# Fitting a nanobody to a TfoX C-terminal domain

How does a binder cover greasy side chains when charged ones lie right beside them? That is the problem posed by this site on a TfoX C-terminal domain-containing protein from Alphaproteobacteria, where leucines and isoleucines share a largely helical surface with arginines and acidic residues. Every structure and effect described here is computed, and no binding has been measured.

Target sequence: MPSPVSTIRNLGPAMEAAFARVDINSAEELRDLGADAAYARLLENGQRPHFIGYYVIVMGLQGRPWNDCKGEEKKALRKRFDALKAAHMDVGLSELEKILDEIGVRR

Starting nanobody: EVQLQESGGGLVQAGGSLRLSCAASGSTISSKTLGWYRQAPGKQREVVAVINSDGNAGYVDSVKGRFTISRDNAKNTVYLQMNSLKPEDTAVYYCNVIRIRVPYLIEWGKGTLVTVSS

Predicted structure:
């Protein structure tokens, strides 16, 4: 049986619900994707970026408490987080949906 | 996992034409919805064109009548023919696979720069 996302350290029901909205429905699936690919999917689908929310996932996938994120590691994760925002936010989903409706894409 | 590589970008004068190509590898594109996005310096990425698996195509208003998206499933390739180019079309152009399940998953190519000079 697949394990719930909330079995991963640091991740609770709210994060599990967020991942469910983007079709990440198990801890196994989240581990296979990795933190950055999973967070990118959240951003591309309207998730408001939150730095602590990001590194909680990174640390949780490593089996570490979120408050271990300090110093140089935290600085490196900030850079990764900022890069994810720059690459994946604001993909214009409303205009995409308009075009998909016009060409008859079932969804 | 599909991998997307764009080509055909370059410098062109206003009124000119370019044809962008996007080669896909790692998965076939025949059943997939494909698209092109662009990102001008300092601006958000915007959708340009989308083509579904049946070949029906749609466009953002600013490029209708000038740009044509097409697909060649045998070559695993999607194209963007850009005619009557304007300086405001200057951008990095990305091809995409748009997975239509709830929610969307957009798989991005590496991008190709198009510069339109006046």
């Amino acid at each position: 049986m697949p394990s719930p996302v909330s079995t991963i350290r640091n991740l609770g029901p709210a994060m599990e619900a967020a991942f469910a909205r983007v079709d990440i429905n198990s801890a196994e699936e989240l581990r296979d994707l990795g933190a950055d690919a999973a967070y990118a999917r959240l951003l591309e689908n309207g998730q408001r970026p939150h730095f602590i929310g990001y590194y909680v996932i990174v640390m949780g996938l490593q089996g570490r408490p979120w408050n271990d994120c300090k110093g140089e590691e935290k600085k490196a994760l900030r850079k990764r987080f900022d890069a994810l925002k720059a690459a994946h936010m604001d993909v214009g989903l409303s205009e995409l949906e308009k075009i998909l409706d016009e060409i008859g894409v079932r969804r | 996992e599909v991998q997307l590589q764009e080509s055909g970008g370059g410098l062109v004068q206003a009124g000119g034409s370019l044809r962008l190509s996007c080669a896909a590898s790692g998965s076939t594109i025949s059943s997939k919805t494909l698209g092109w996005y662009r990102q001008a310096p300092g601006k958000q990425r915007e959708v340009v064109a989308v083509i579904n698996s049946d070949g029906n195509a749609g466009y953002v208003d600013s490029v209708k009548g000038r740009f044509t998206i097409s697909r060649d499933n045998a070559k695993n390739t999607v194209y963007l023919q850009m005619n009557s180019l304007k300086p405001e079309d200057t951008a990095v152009y990305y091809c995409n696979v748009i997975r239509i399940r709830v929610p969307y998953l957009i798989e991005w190519g590496k991008g190709t720069l198009v510069t339109v000079s006046s």

Residues are numbered sequentially along each chain, not by an antibody scheme. All changes are in the binder, and each mutant is built on and compared with the running best, initially the starting nanobody.

## The CDR2 edge

Q: What do A57V and G58M do together in CDR2?

A: Predicted binding is weaker. Binder Ala57 and Gly58 originally graze target Ile103, with Gly58 also near target Ile99. The mutant has no reliable pose, so crowding by either larger side chain is only a guess.

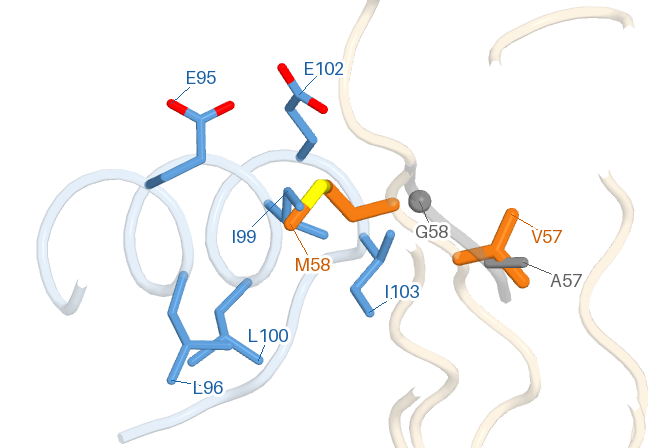
A57V and G58M overlaid on the earlier pose near target Ile99 and Ile103, with old side chains gray, new ones orange and target residues blue. Dashes in these pictures mark polar contacts in a single prediction; some don't hold up in repeat predictions, and the text doesn't count them.

Q: How does G58L fare alongside V102W in CDR3?

A: Computed binding goes down. Binder Val102 only brushes target Arg21 and Asp23, and Gly58 sits at the edge of the target helix. Both gain bulk, but without a dependable model of the complex, neither can be singled out.

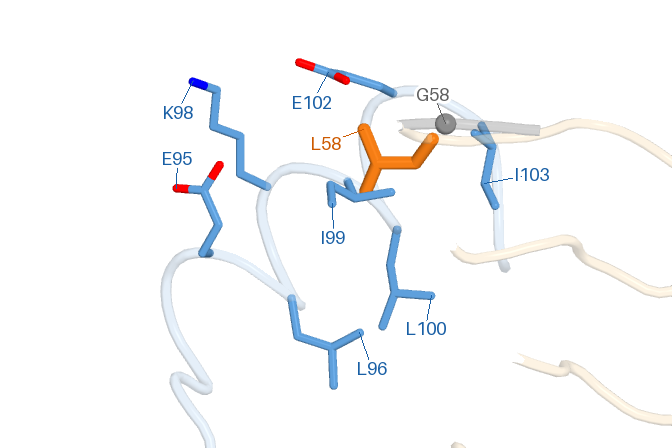
G58L overlaid on the earlier pose near target Ile99 and Ile103.

Q: What about G58D alone?

A: It is disfavored by the calculation, and its placement is uncertain. Greasy and acidic replacements have now both fared poorly beside target Ile99 and Ile103. The binder may need glycine here for its small size or backbone flexibility.

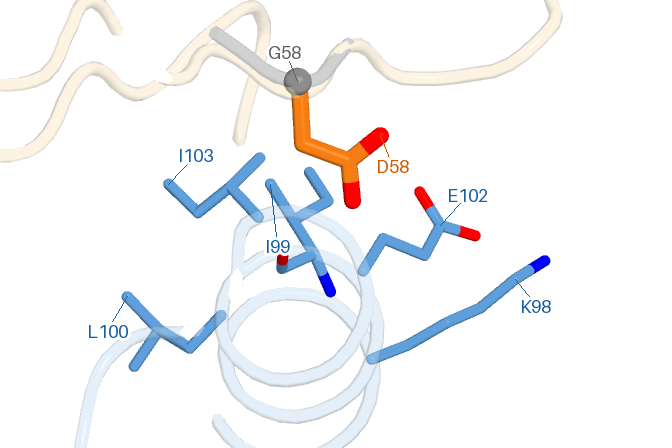
G58D overlaid on the earlier pose near target Ile99, Glu102 and Ile103.

## The tip of CDR3

Q: What follows from N56R in CDR2 with Y104R in CDR3?

A: The pair is predicted to diminish binding, and no convincing pose emerges. Binder Asn56 only skims target Ile103, whereas Tyr104 lies against target Glu97, Leu100 and Arg107 and hydrogen-bonds to that arginine. A positive charge may suit this spot poorly, though the changes are not separated.

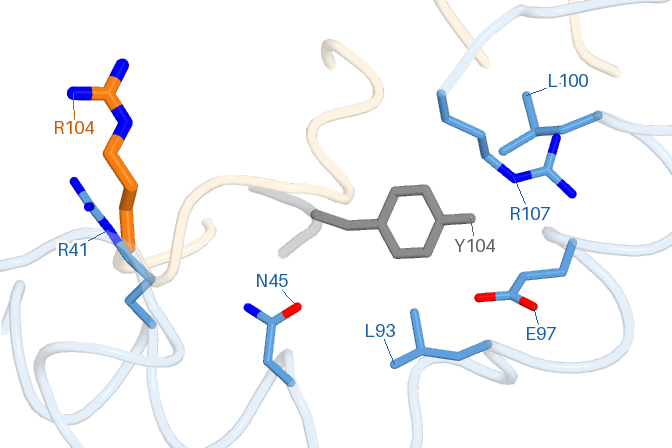
Y104R overlaid on the earlier pose near target Glu97, Leu100 and Arg107.

Q: And P103I with Y104L?

A: Predicted binding is stronger, and this mutant becomes the running best. Binder position 103 moves from target Arg21 and Asn45 onto Val22. Binder Leu104 gives up the tyrosine's hydrogen bonds to target Asn45 and Arg107, but adds target Leu96 to Glu97 and Leu100. Better hydrophobic packing plausibly outweighs the lost bonds.

Elsewhere, binder Gln39 hydrogen-bonds to the backbone of target Ala86, and binder Ile106 and Trp108 reach target Leu96 and His88, respectively. Binder Val60 leaves target Glu95.

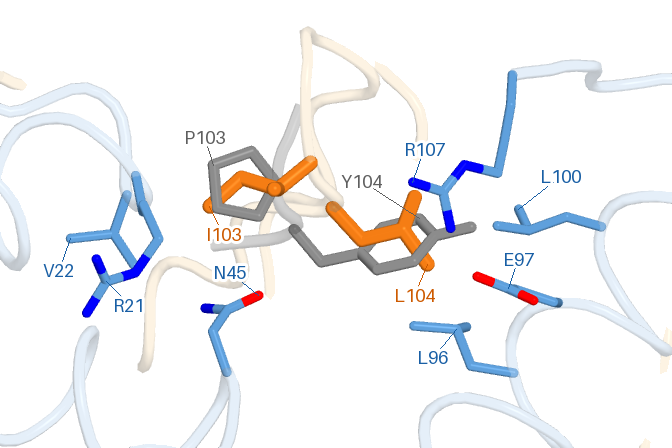
P103I and Y104L near target Val22, Leu96, Glu97 and Leu100.

Q: What happens with R101Y, L104Y and L105Y?

A: Computed binding goes down sharply, leaving no trustworthy pose. In the running best, binder Arg101 grazes target Asp23, Leu104 meets the target's leucines, and Leu105 rests on target Arg41. The rings may be too bulky together, although the starting design accommodates Tyr104.

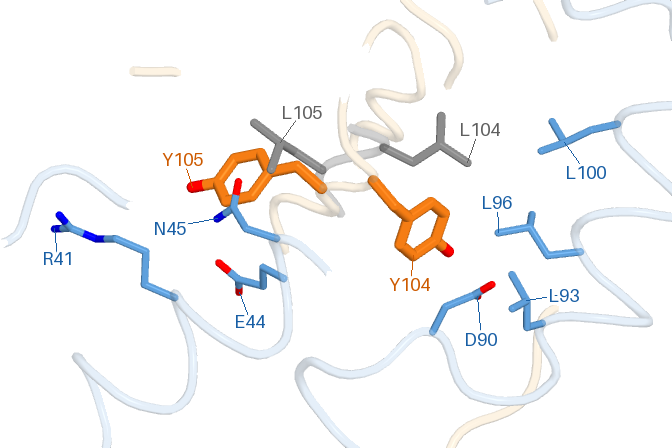
L104Y and L105Y near target Arg41, Leu96 and Leu100.

Q: How do L104R and L105K compare with the running best?

A: They are strongly disfavored by the calculation, which cannot settle on a complex. The binder's leucines give way to positive charges where they had met target Leu96, Leu100 and Arg41. Burying a charge or repelling that arginine could each be costly.

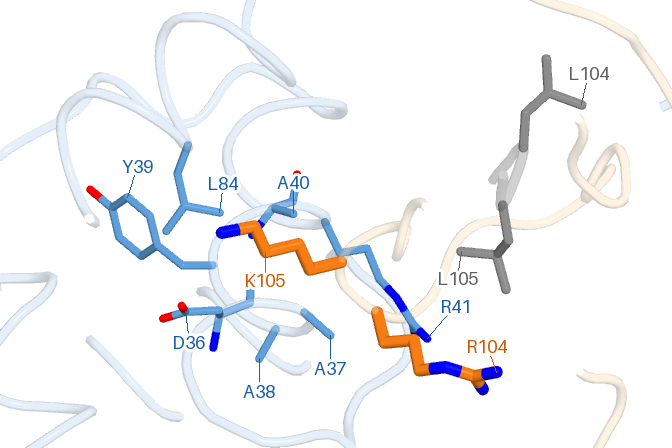
L104R and L105K overlaid on the earlier pose near target Ala37, Ala40 and Arg41.

## The flanks of CDR3

Q: What is the effect of I106A?

A: Predicted binding is much weaker, with no reliable pose. Binder Ile106 nestles against target Leu96, which alanine is probably too short to reach. Because this change comes alone, it points directly to the value of a substantial side chain here.

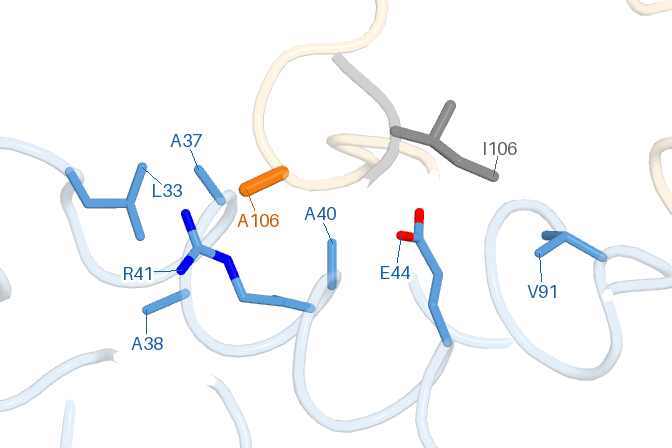
I106A overlaid on the earlier pose near target Arg41, Glu44 and Val91.

Q: Where do R101Q, V102F and L105F lead?

A: They are predicted to diminish binding greatly. The binder loses a positive charge near target Asp23 and gains rings where Val102 brushes target Arg107 and Leu105 meets target Arg41. The resulting pose is too uncertain to show which matters.

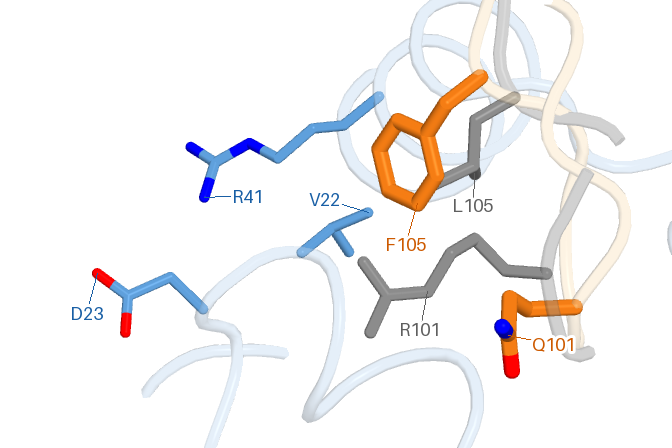
R101Q and L105F near target Val22, Asp23 and Arg41.

Q: What about R101K with L104V?

A: Computed binding stays about level, and neither change is kept. Binder Lys101 forms a salt bridge with target Asp23, which arginine only grazed. The shorter Val104 retains target Glu97 and Leu100 but loses Leu96, while binder Ile98 and Ile100 pick up target Leu100. Gains and losses may cancel.

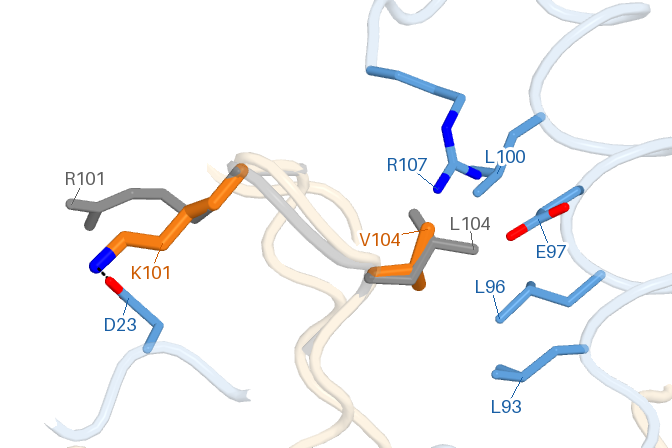
R101K and L104V near target Asp23, Leu96, Glu97 and Leu100.

Q: And L104V with R101I and L105T?

A: Predicted binding is far weaker, without a credible pose. Since Val104 is tolerated in the previous mutant, suspicion falls on its companions. Binder Ile101 cannot pair with the charge of target Asp23, and Thr105 offers target Arg41 less nonpolar surface than leucine does.

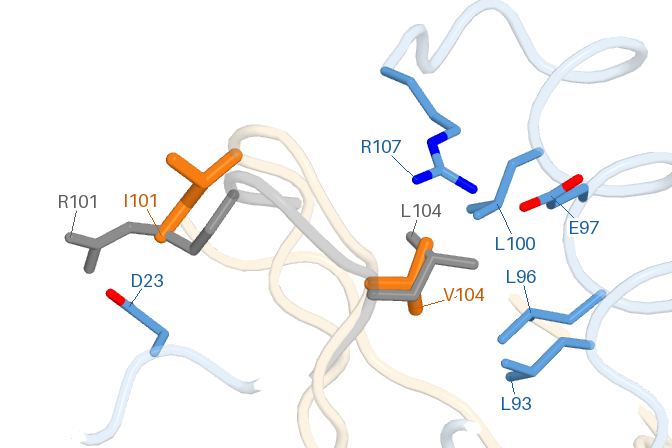
R101I and L104V overlaid on the earlier pose near target Asp23, Leu96 and Leu100.

## CDR2 and CDR3 together

Q: What comes of N56G, I103Y and L104R?

A: Computed binding goes down steeply, and the placement is unreliable. Binder Asn56 had little contact to lose, but binder Ile103 had covered target Val22, and Leu104 the target's leucines. Every mutant carrying Arg104 fares poorly, though that change never comes alone.

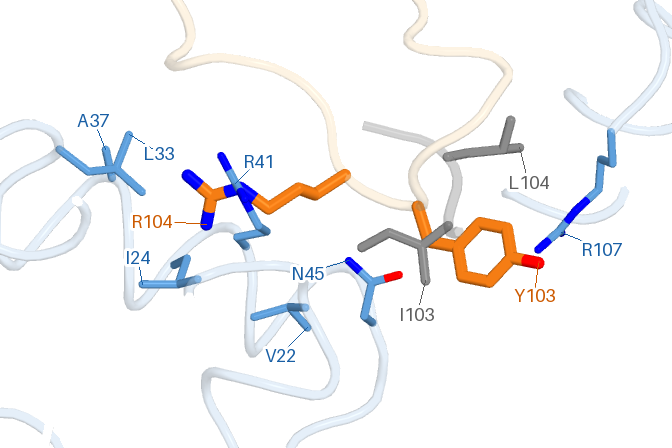
I103Y and L104R overlaid on the earlier pose near target Val22, Arg41 and Asn45.

Q: How do N56R, I100V and R101K fare?

A: This mutant is favored by the calculation and becomes the running best. Binder Arg56 lies against target Ile103, which asparagine only skimmed, perhaps using its long nonpolar stem. Binder Val100 keeps the isoleucine's contacts with target Val105 and Arg107, and Lys101 again forms a salt bridge with target Asp23. The credit cannot be divided, but Arg56's place here makes Y104R the likelier problem in their earlier pairing.

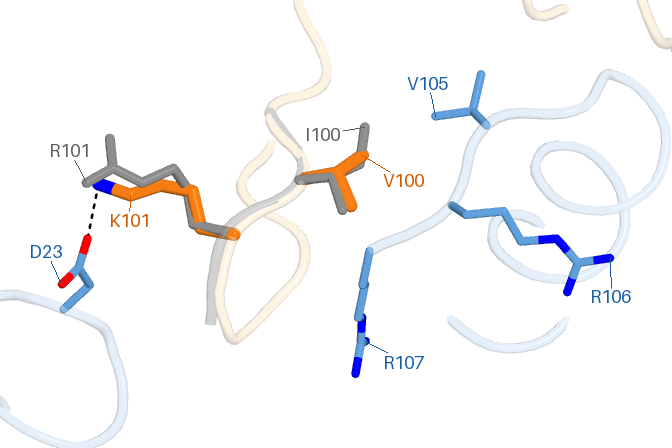
I100V and R101K near target Asp23, Val105 and Arg107.

Q: What does G58D do in this background?

A: It is predicted to diminish binding severely, again with no dependable pose. Binder Gly58 still lies just beside target Ile99 and Ile103, and the repeated result supports the inference that a side chain is hard to accommodate here.

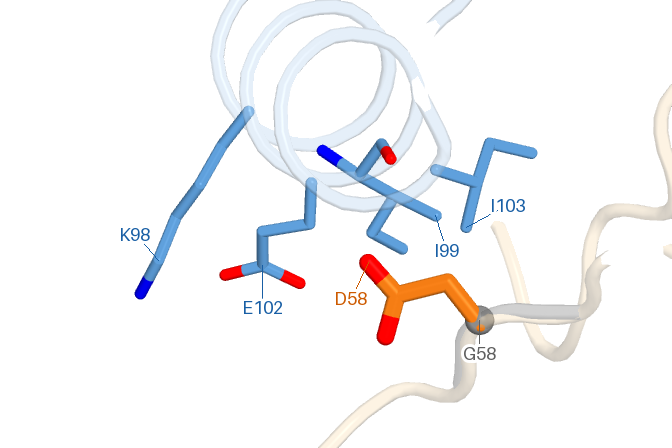
G58D overlaid on the earlier pose near target Lys98, Ile99 and Ile103.

Q: What about V102N with I106F?

A: Predicted binding is essentially unchanged, so the running best stands. Binder Asn102 brushes target Arg107 as valine did, while Phe106 keeps target Leu96 and adds Glu44 and Val91.

Binder Asn52 and Val100 gain packing, and the backbone of Leu104 hydrogen-bonds to target Asn45. However, binder Leu104 loses target Glu97 and Leu100, and Ile98 loses target Leu96. Contact seems to be redistributed with little net benefit.

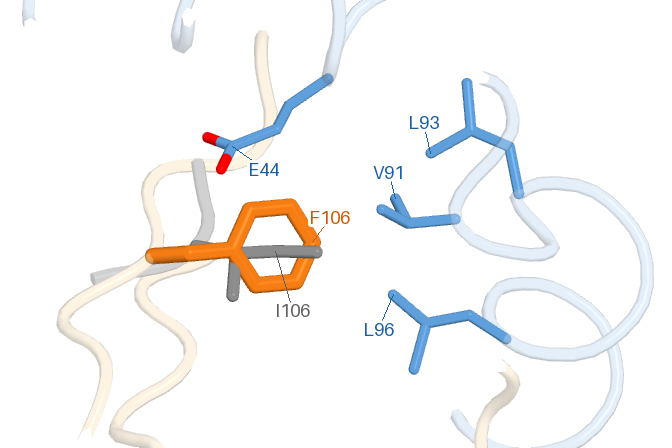
I106F near target Glu44, Val91 and Leu96.

## The side chains along CDR3

Q: What does L105I do by itself?

A: Computed binding goes up, and the change is carried forward. Binder Ile105 rests on target Arg41 just as leucine did. The only new neighbor pair, binder Arg99 and target Arg41, should repel, so the contacts do not explain the gain. Isoleucine's branching near the backbone might help shape the loop.

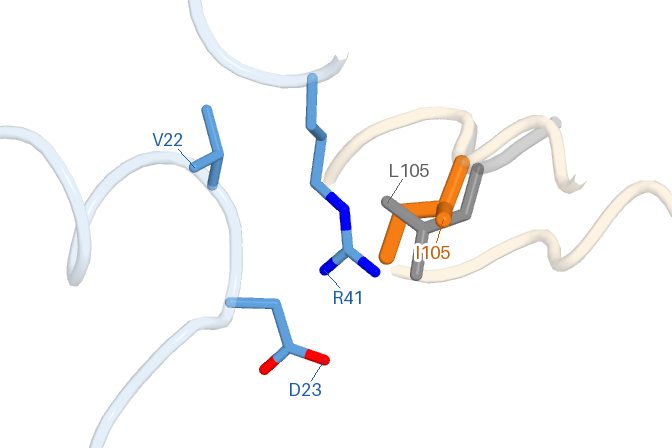
L105I near target Val22, Asp23 and Arg41.

Q: And V102Y with L104I?

A: The pair is predicted to boost binding and joins the running best. Binder Val102 has no persistent contact by now, whereas tyrosine lightly touches target Ala20 through Asp23 and Arg107. Binder Ile104 keeps target Leu93, Glu97 and Leu100 but releases Leu96.

Binder Ile98 gains target Leu100, while binder Arg45 loses its hydrogen bond to the backbone of target Ala87. Broader coverage may help, but neither change is isolated.

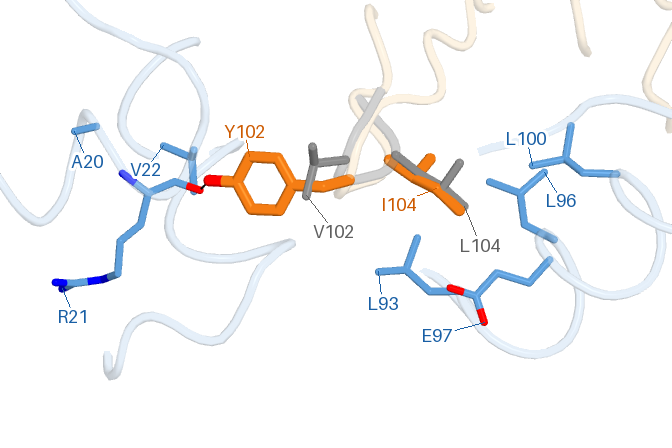
V102Y and L104I near target Arg21, Val22, Leu93 and Leu100.

Q: What happens with V50I in CDR2, plus I98W and V100D?

A: They are heavily disfavored by the calculation, and no reliable pose results. Binder Val50 had covered target Ile99 and Ile103, Ile98 had met target Leu96 and Leu100, and Val100 had touched target Leu100, Val105 and Arg107. Extra bulk or a buried charge could each disrupt this largely hydrophobic patch.

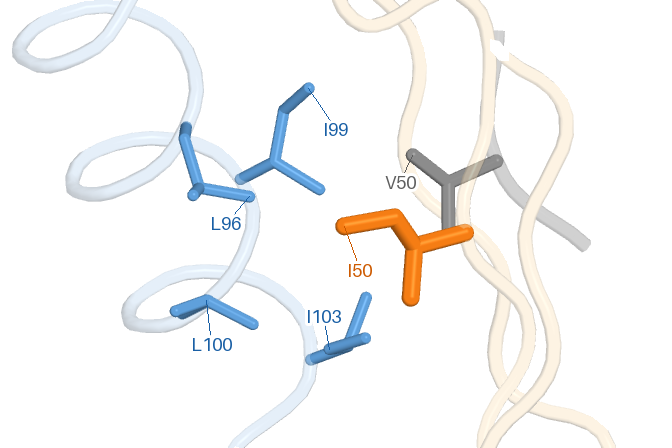
V50I near target Leu96, Ile99, Leu100 and Ile103.

## What this target wants

The overall best is the mutant that adds V102Y and L104I. Relative to the start, it carries N56R, I100V, R101K, V102Y, P103I, Y104I and L105I. Its predicted binding is much stronger, and its interface is modelled with confidence.

Final sequence: EVQLQESGGGLVQAGGSLRLSCAASGSTISSKTLGWYRQAPGKQREVVAVINSDGRAGYVDSVKGRFTISRDNAKNTVYLQMNSLKPEDTAVYYCNVIRVKYIIIIEWGKGTLVTVSS

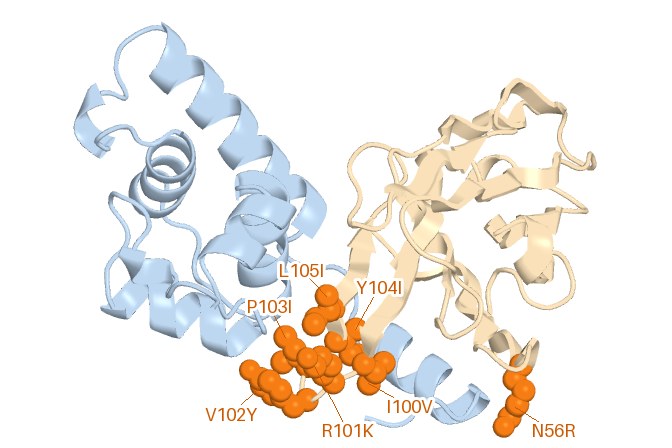
The whole final complex, with the target pale blue, the binder pale orange and side chains that differ from the start as orange spheres.

The predictions favor medium-sized aliphatic side chains over the target's hydrophobic stripe of Leu93, Leu96, Ile99, Leu100 and Ile103. Binder Val47, Val50, Ile98, Val100, Ile104 and Ile106 provide that cover, while binder Ile103 and Ile105 meet target Val22 and Arg41.

At the rim, the favored design pairs binder Lys101 with target Asp23, lays Arg56 against target Ile103 and has room for Tyr102. Binder Tyr37 and Trp108 hydrogen-bond to the target's Val91 backbone and Glu44, respectively, though neither is tested by a change.

The predictions argue against replacing binder Gly58 or shrinking Ile106 to alanine. With less certainty, because these changes come in groups, they also disfavor charges at binder positions 100, 104 and 105, rings at 98 and 105, and losing the positive charge at 101.